# Reading a minibinder's interface with a ketosteroid isomerase-like protein

The surface covered by this binder combines strands, loops and a short stretch of helix on a ketosteroid isomerase-like protein from Actinomycetes. It presents aromatic rings, charged side chains and exposed backbone. The 94-residue minibinder meets it mainly with helices 1 and 4.

Target sequence: MAREVRAYVDAVNARDLDALVAAFGPDGVVIDVTRPIRGHDAIREWARAEVIGGTLKVVSIAERRSNGQKLLVHWAPAGSGGWRAYYDFTVSGGRIVRADLQYA

Starting binder sequence: SNPVSESLIEEIDKIIEEVFKKYSEETKEEVKKIVIEYLRTDRSEKEAEEAKKKIFKVTKKQYESDPDLKDDEQELRERAEALVWRVRRALRQQ

The predicted pose of the binder on its target:
Amino acid sequence: MAREVRAYVDAVNARDLDALVAAFGPDGVVIDVTRPIRGHDAIREWARAEVIGGTLKVVSIAERRSNGQKLLVHWAPAGSGGWRAYYDFTVSGGRIVRADLQYA
Amino acid sequence: SNPVSESLIEEIDKIIEEVFKKYSEETKEEVKKIVIEYLRTDRSEKEAEEAKKKIFKVTKKQYESDPDLKDDEQELRERAEALVWRVRRALRQQ
């Protein structure tokens, strides 16, 4: 698993909001199914509200690219048994520039 | 019973479309009725579990009869889980 992607996964499971935000470039974007969440301030608020407290399990690496990886994951936010999803990460300059989160 | 605002209903429509986009409008309308009924209860964990079971049953009915749907039974349970979680999240943002 790519270093930048591992940093996101580890930050989520460590419940480390600062590390989670730092995994993204300053102009990074999360696509939450259809909703774009752009930049560190928005990503921090999204992660605080919806991510921190959950558990992210990497099931497999579904696709490897020179500039990113698509993961099959099981995402269980706080208070839920969770569901399978595809997390498609694009990386540049040692940081995540796009994380596309879709239902499996 | 708890009231359900028009803005929350519009958000529920968006959530159902995102979670069950490949399902028929009839199935999505049935799911919406279950969500609205749940929102009019005390919204306890017990009521949330009942809503998930009803959603699963309704979506499984179409899944079994539609050869173009390639979900499996576990996927339907997970989508019901996701839908109820997102609805509860949308409610907290009201």

All structures and outcomes here are computed predictions about the interface, with nothing measured. Substitutions are always in the binder, and each mutant is built from and compared with the incumbent, the best design so far.

## Helix 4 beside target W83

Could you tell me whether W85Y improves the affinity of this binder for the target?

Prediction: Yes, affinity improves. On helix 4, W85 lies against target E50, P77, S80 and W83 and hydrogen bonds to the backbone of target A78. Tyrosine keeps only the P77, S80 and W83 contacts, and binder E81 stops packing against target S80. These losses do not explain the gain, though the smaller ring may fit more comfortably. W85Y is carried forward.

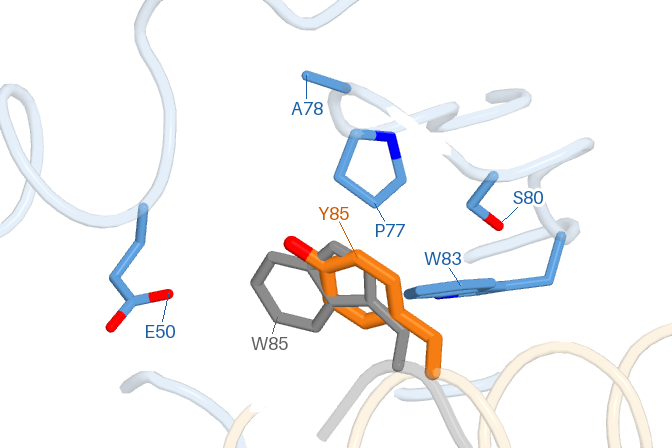
W85Y, with the old side chain in gray, the new one in orange, and target E50, P77, A78, S80 and W83 in blue. Each close-up shows one of several predicted models, with close polar atoms joined by dashes; only those that persist from model to model count as bonds in the text.

Is the E81Y/R86Y mutant going to bind the target worse?

Prediction: Yes, far worse. Position 81 gives up hydrogen bonds to target S80 and the G81 backbone, while position 86 trades its bond to target Y103 for contacts with V33 and W83. The binder shifts, forming some new contacts but breaking its links from E18 to target T34 and from D72 to target R84. Either substitution could be responsible.

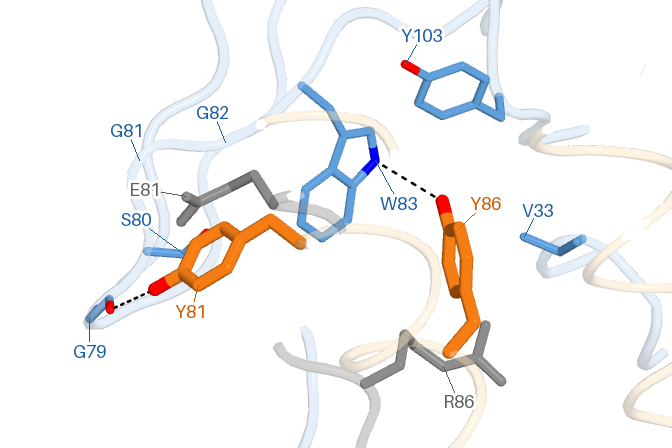
E81Y/R86Y with target V33, S80, G81, W83 and Y103.

How does the E78T mutant bind compared with the incumbent?

Prediction: It binds far more weakly. Binder E78 rests against target W83 and R84, holding the latter through both a salt bridge and a hydrogen bond to its backbone. Threonine retains only the W83 contact, probably because it is too short and has no charge to offer the arginine.

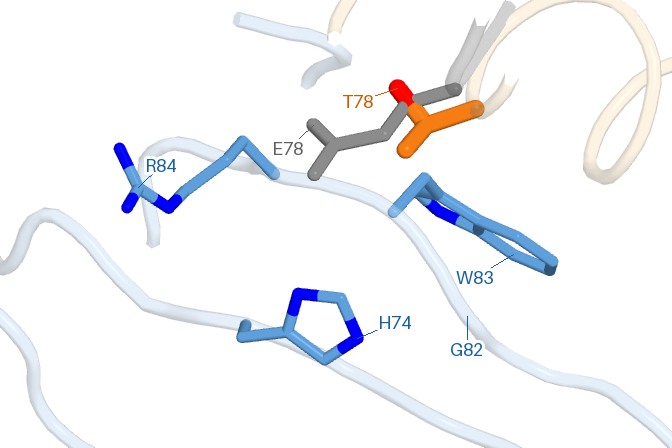
E78T with target H74, G82, W83 and R84.

## Around target Y103

May I ask whether V19R is bad news for binding?

Prediction: Yes, it is very bad news. Both valine and arginine at this helix 1 position touch target Y103, but in the mutant, binder R79 loses its hydrogen bond to the backbone of target A104. A long, charged side chain seems ill suited to this spot, even though binder R89 gains a salt bridge to target D32.

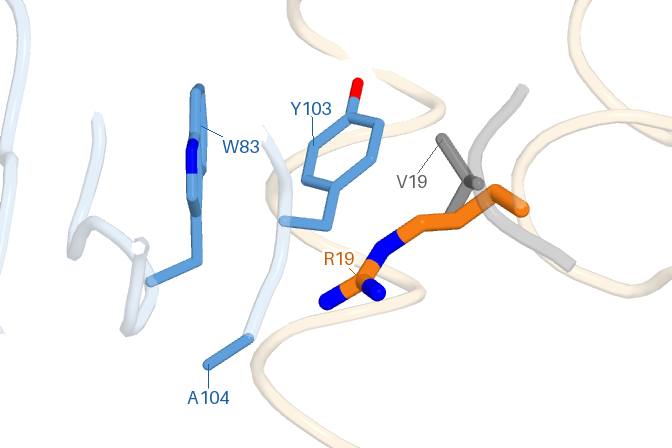
V19R with target W83, Y103 and A104.

Is A82V/Y85F a gain-of-affinity pair of substitutions?

Prediction: No, it greatly reduces affinity. Like alanine, V82 on helix 4 sits against target W83 and Y103. However, F85 loses touch with target S80, and binder E18 with target V33. The branched valine may crowd the two target rings, although this pair alone cannot establish that.

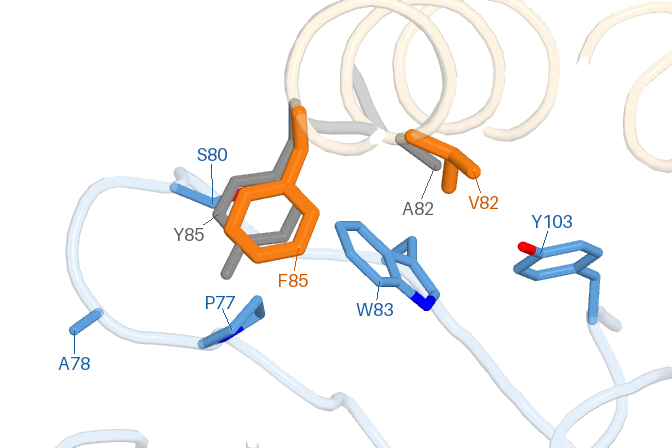
A82V/Y85F with target P77, S80, W83 and Y103.

What consequence does A82F have for binding?

Prediction: Binding becomes much weaker. Phenylalanine still meets target W83 and Y103, but binder V19 and R86 both lose their hold on Y103, while binder R79 gains contact with it. This single substitution suggests that position 82 needs to be small for its neighbors to sit well.

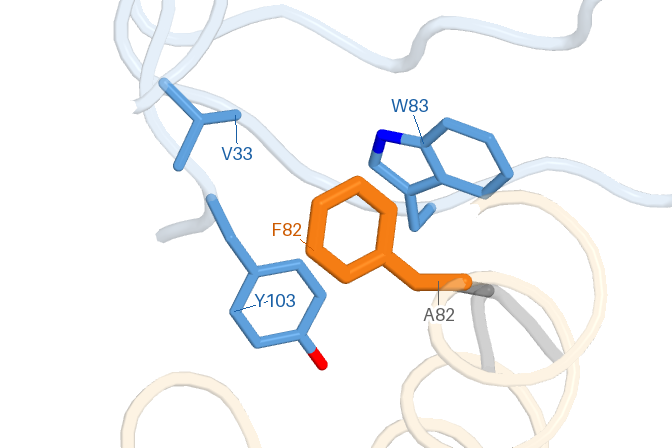
A82F with target V33, W83 and Y103.

Would you tell me whether R79K/R86Q improves affinity?

Prediction: No, affinity is about steady. On helix 4, lysine preserves the hydrogen bond to the backbone of target A104, and glutamine preserves the one to target Y103. Glutamine also removes a positive charge near target R35, with no evident net benefit. The bonds may matter more than which side chains supply them. The incumbent stays.

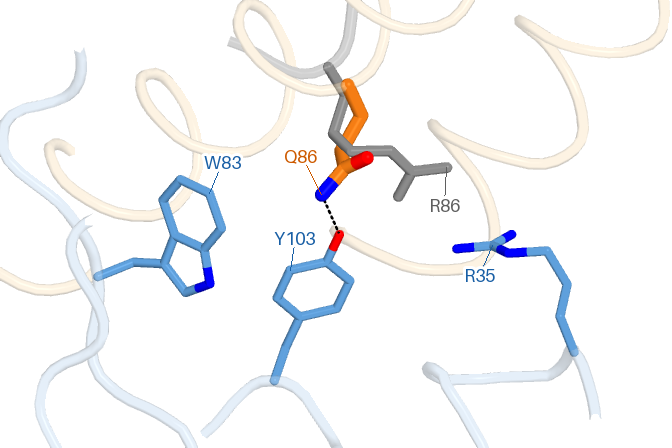
R86Q with target R35, W83 and Y103.

## Along helix 4 and across to helix 1

Will the L83F/Y85W mutant bind the target worse?

Prediction: Yes, worse. Binder position 83 makes no lasting target contact with either side chain. The restored W85 touches target P77 and W83 but lacks the tyrosine's contact with S80. This agrees with the earlier preference for tyrosine over tryptophan, though L83F may also contribute.

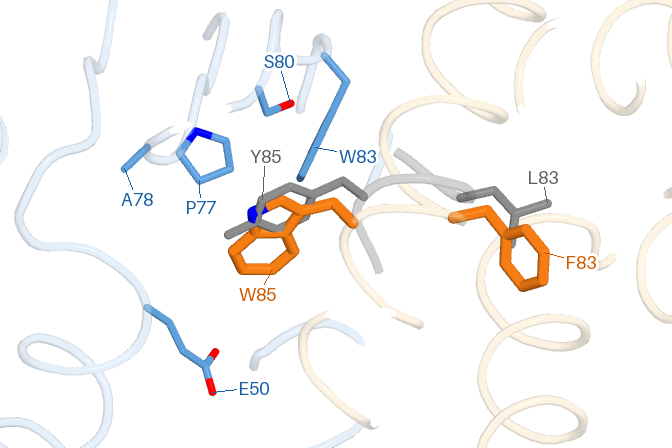
L83F/Y85W with target E50, P77, S80 and W83.

How does E75D/R86M compare with the incumbent in binding the target?

Prediction: It binds more weakly. Binder position 75 goes from simple packing against target R84 to a salt bridge with it. Methionine at 86 leans on target W83 but drops the hydrogen bond to Y103, a loss that plausibly outweighs the new charge pair.

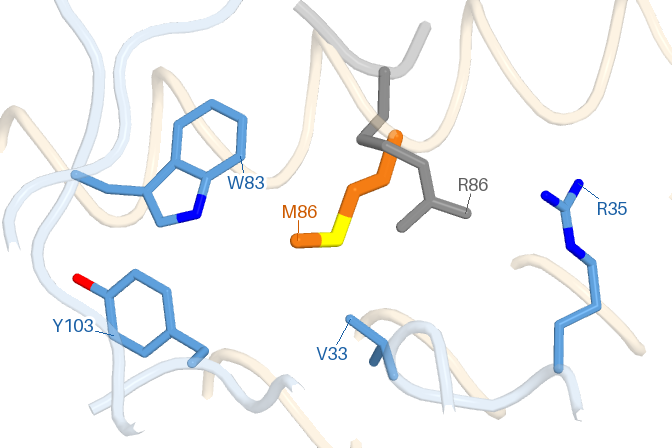
R86M with target V33, R35, W83 and Y103.

If you don't mind my asking, is K14E/Y85F bad news for binding?

Prediction: No, neither good nor bad. K14 on helix 1 only grazes target T34 and R35, and glutamate makes no persistent contact. Here F85 keeps the tyrosine's contacts with target P77, S80 and W83, suggesting that the ring matters more than the hydroxyl. Neither substitution is kept.

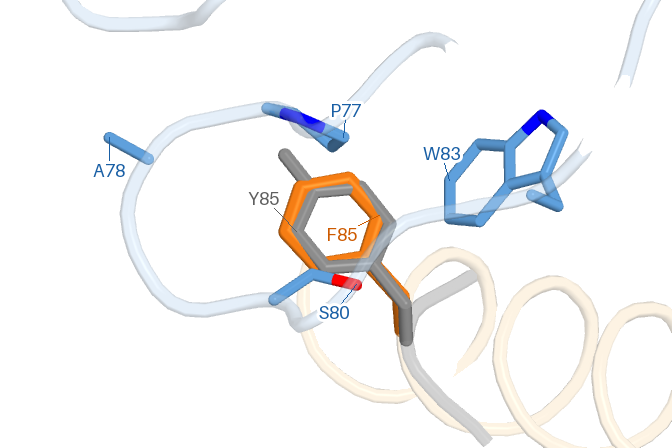
Y85F with target P77, A78, S80 and W83.

Does E18I/Y85F bring a gain of affinity?

Prediction: No, it reduces affinity sharply. E18 on helix 1 touches target V33 and T34, hydrogen bonds to T34 and pairs with the charge of R35. Isoleucine keeps only the V33 contact, and F85 loses target S80. Since Y85F is tolerated alongside K14E, the missing glutamate is the likelier cause.

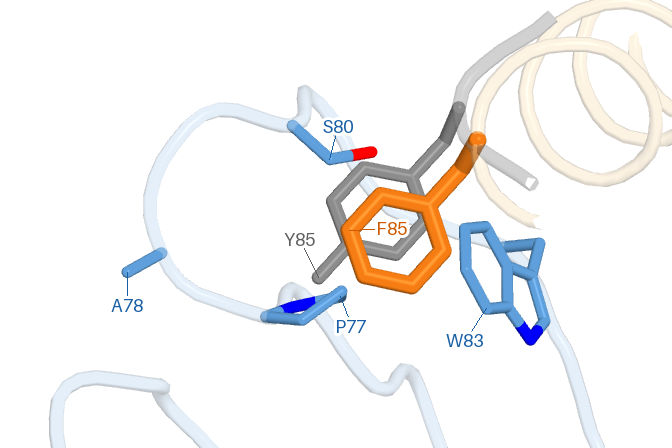
Y85F, from the E18I/Y85F mutant, with target P77, A78, S80 and W83.

What does E18M/E78L do to binding?

Prediction: Binding becomes much weaker. Nonpolar side chains replace the glutamates that engage target T34, R35 and R84. The mutant cannot be placed reliably on the target, so its contacts are unknown, but losing polar anchors on both helices is a reasonable explanation.

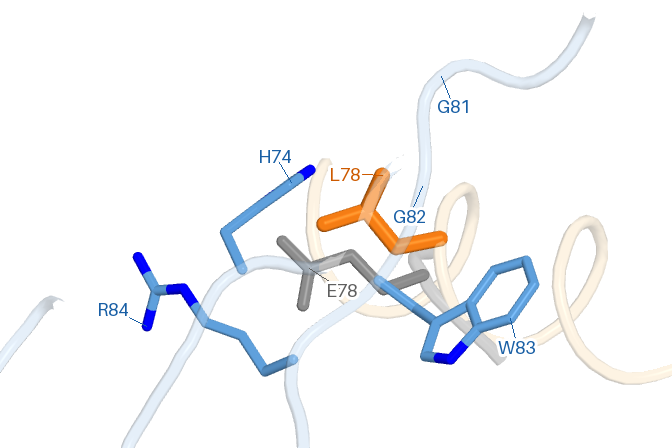
E78L with target H74, G81, G82, W83 and R84.

## Target R84 and the ends of helix 4

Could you say whether D42S/E75T improves the binder's affinity?

Prediction: Yes, affinity improves. Where E75 merely rests against target R84, threonine hydrogen bonds to it, and binder Q74 now touches that arginine too. Binder position 42 lies in a loop with no regular target contact before or after. The contacts point toward E75T, but its effect is not isolated. Both substitutions are carried forward.

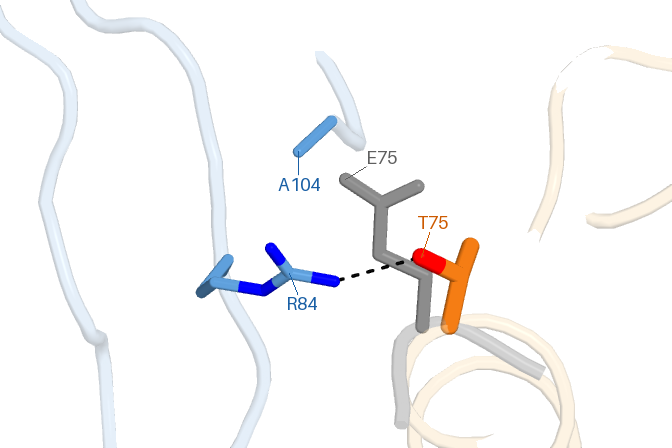
E75T with target R84 and A104.

Is the Q74W/R86M mutant going to bind worse?

Prediction: Yes, worse. Tryptophan at 74 only brushes target R84, where glutamine packs against it. Methionine at 86 again exchanges the hydrogen bond to target Y103 for contact with target W83, which binder E81 stops touching. Both mutants containing R86M fall behind, which casts suspicion on it without isolating it.

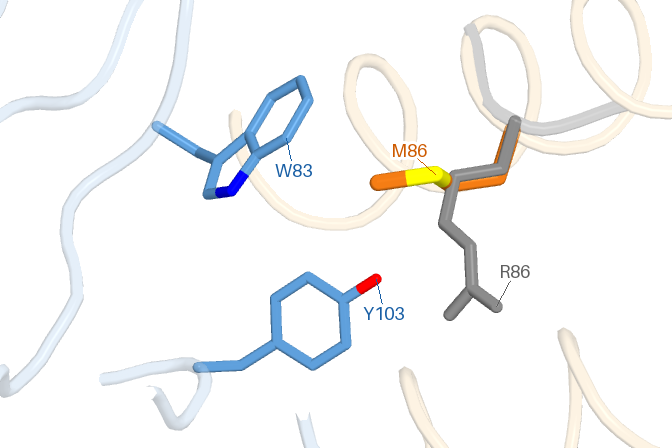
R86M with target W83 and Y103.

How would you describe the binding of E78R/R89H relative to the incumbent?

Prediction: It binds far more weakly. Arginine at 78 puts a positive charge beside target R84 in place of a salt bridge, and binder D72, Q74 and T75 all lose contact with that residue. H89 still touches target E50, with a hydrogen bond replacing a salt bridge. Given the E78T result, the charge reversal is probably the main cost.

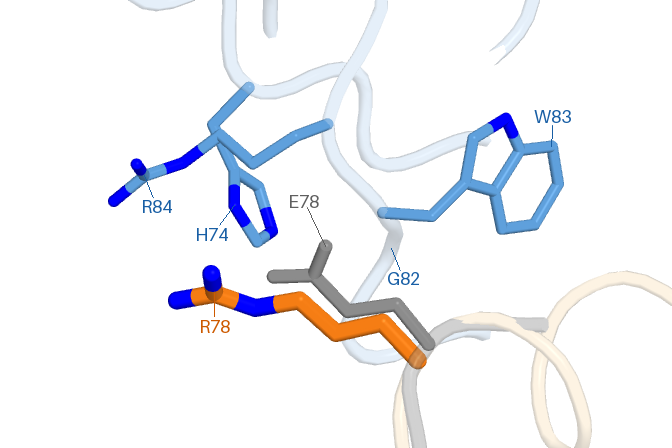
E78R with target H74, G82, W83 and R84.

## The periphery and helix 1

May I ask if P3I is bad news for binding?

Prediction: No, neither good nor bad. Position 3 is in a loop at the binder's N terminus, where neither proline nor isoleucine engages the target. The incumbent is retained.

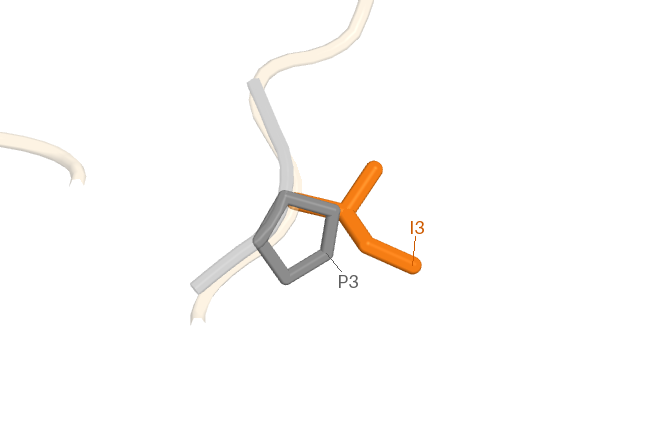
P3I, with no target residue near enough to be drawn.

Is Y63K/L91A a gain-of-affinity combination?

Prediction: Yes, affinity improves. Neither position 63 on helix 3 nor position 91 on helix 4 keeps contact with the target, before or after. Binder R89 does gain a hydrogen bond to the backbone of target A49. The effect may be indirect, through how helix 4 settles, but the contacts do not reveal which substitution matters. Both are carried forward.

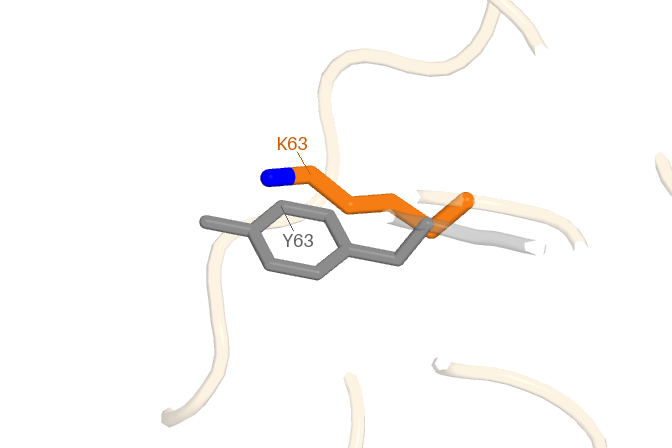
Y63K, with no target residue near enough to be drawn.

What consequence does E18M/V19Y have for binding to the target?

Prediction: Binding becomes much weaker. M18 keeps target V33 and gains a backbone hydrogen bond to target Y103, but loses T34. Y19 still touches target Y103, yet binder A82 and R86 no longer do, and binder Y85 parts from target S80. Lost polarity at 18 and added bulk at 19 may both contribute.

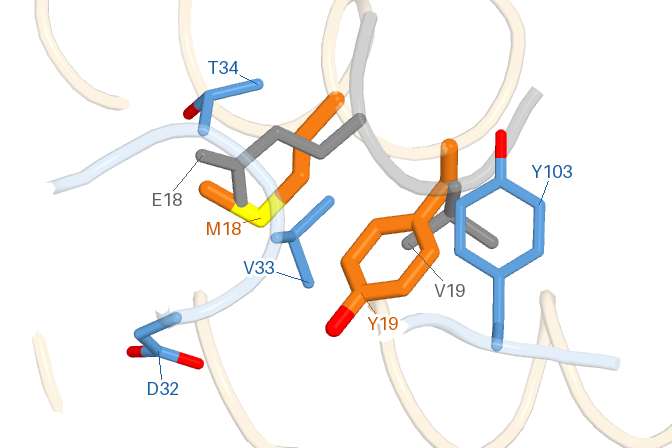
E18M/V19Y with target D32, V33, T34 and Y103.

## The whole interface

The best design in the series carries D42S/Y63K/E75T/W85Y/L91A. It is predicted to bind far better than the starting binder, and its interface is modelled with confidence.

Final binder sequence: SNPVSESLIEEIDKIIEEVFKKYSEETKEEVKKIVIEYLRTSRSEKEAEEAKKKIFKVTKKQKESDPDLKDDEQTLRERAEALVYRVRRAARQQ

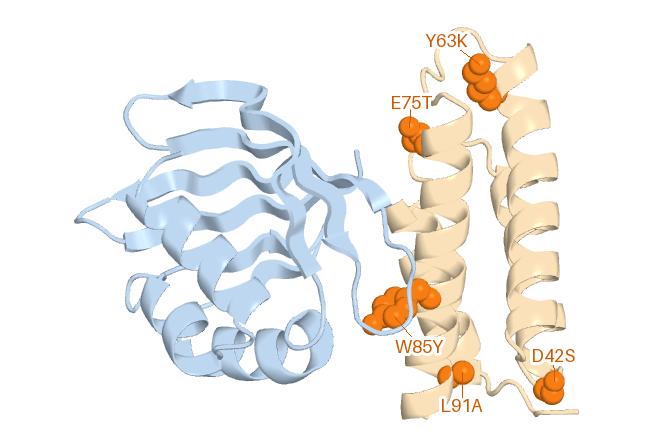
The whole final complex, with the target in pale blue, the binder in pale orange and the side chains that differ from the start as orange spheres.

The predictions favor a binder that fits closely against target W83 and Y103 and surrounds them with polar contacts. At the center, they prefer alanine at binder position 82 and a compact nonpolar valine at 19. At 85 they prefer tyrosine to tryptophan against target P77, S80 and W83, with phenylalanine tolerated in one pairing.

Around that center, the clearest preference is for glutamate at 78 facing target R84, supported by binder D72, Q74 and T75. The predictions also favor glutamate at 18 beside target T34, glutamate at 81 beside target S80 and G81, and arginine at 89 beside target A49 and E50, though this evidence comes from paired substitutions. Hydrogen bond donors suit binder positions 79 and 86: arginine or lysine for the target A104 backbone, and arginine or glutamine for target Y103.

The changes to avoid, by these predictions, are extra bulk at 82, large or charged side chains at 19, removing or reversing the charge at 78, and nonpolar replacements at 18 or 86.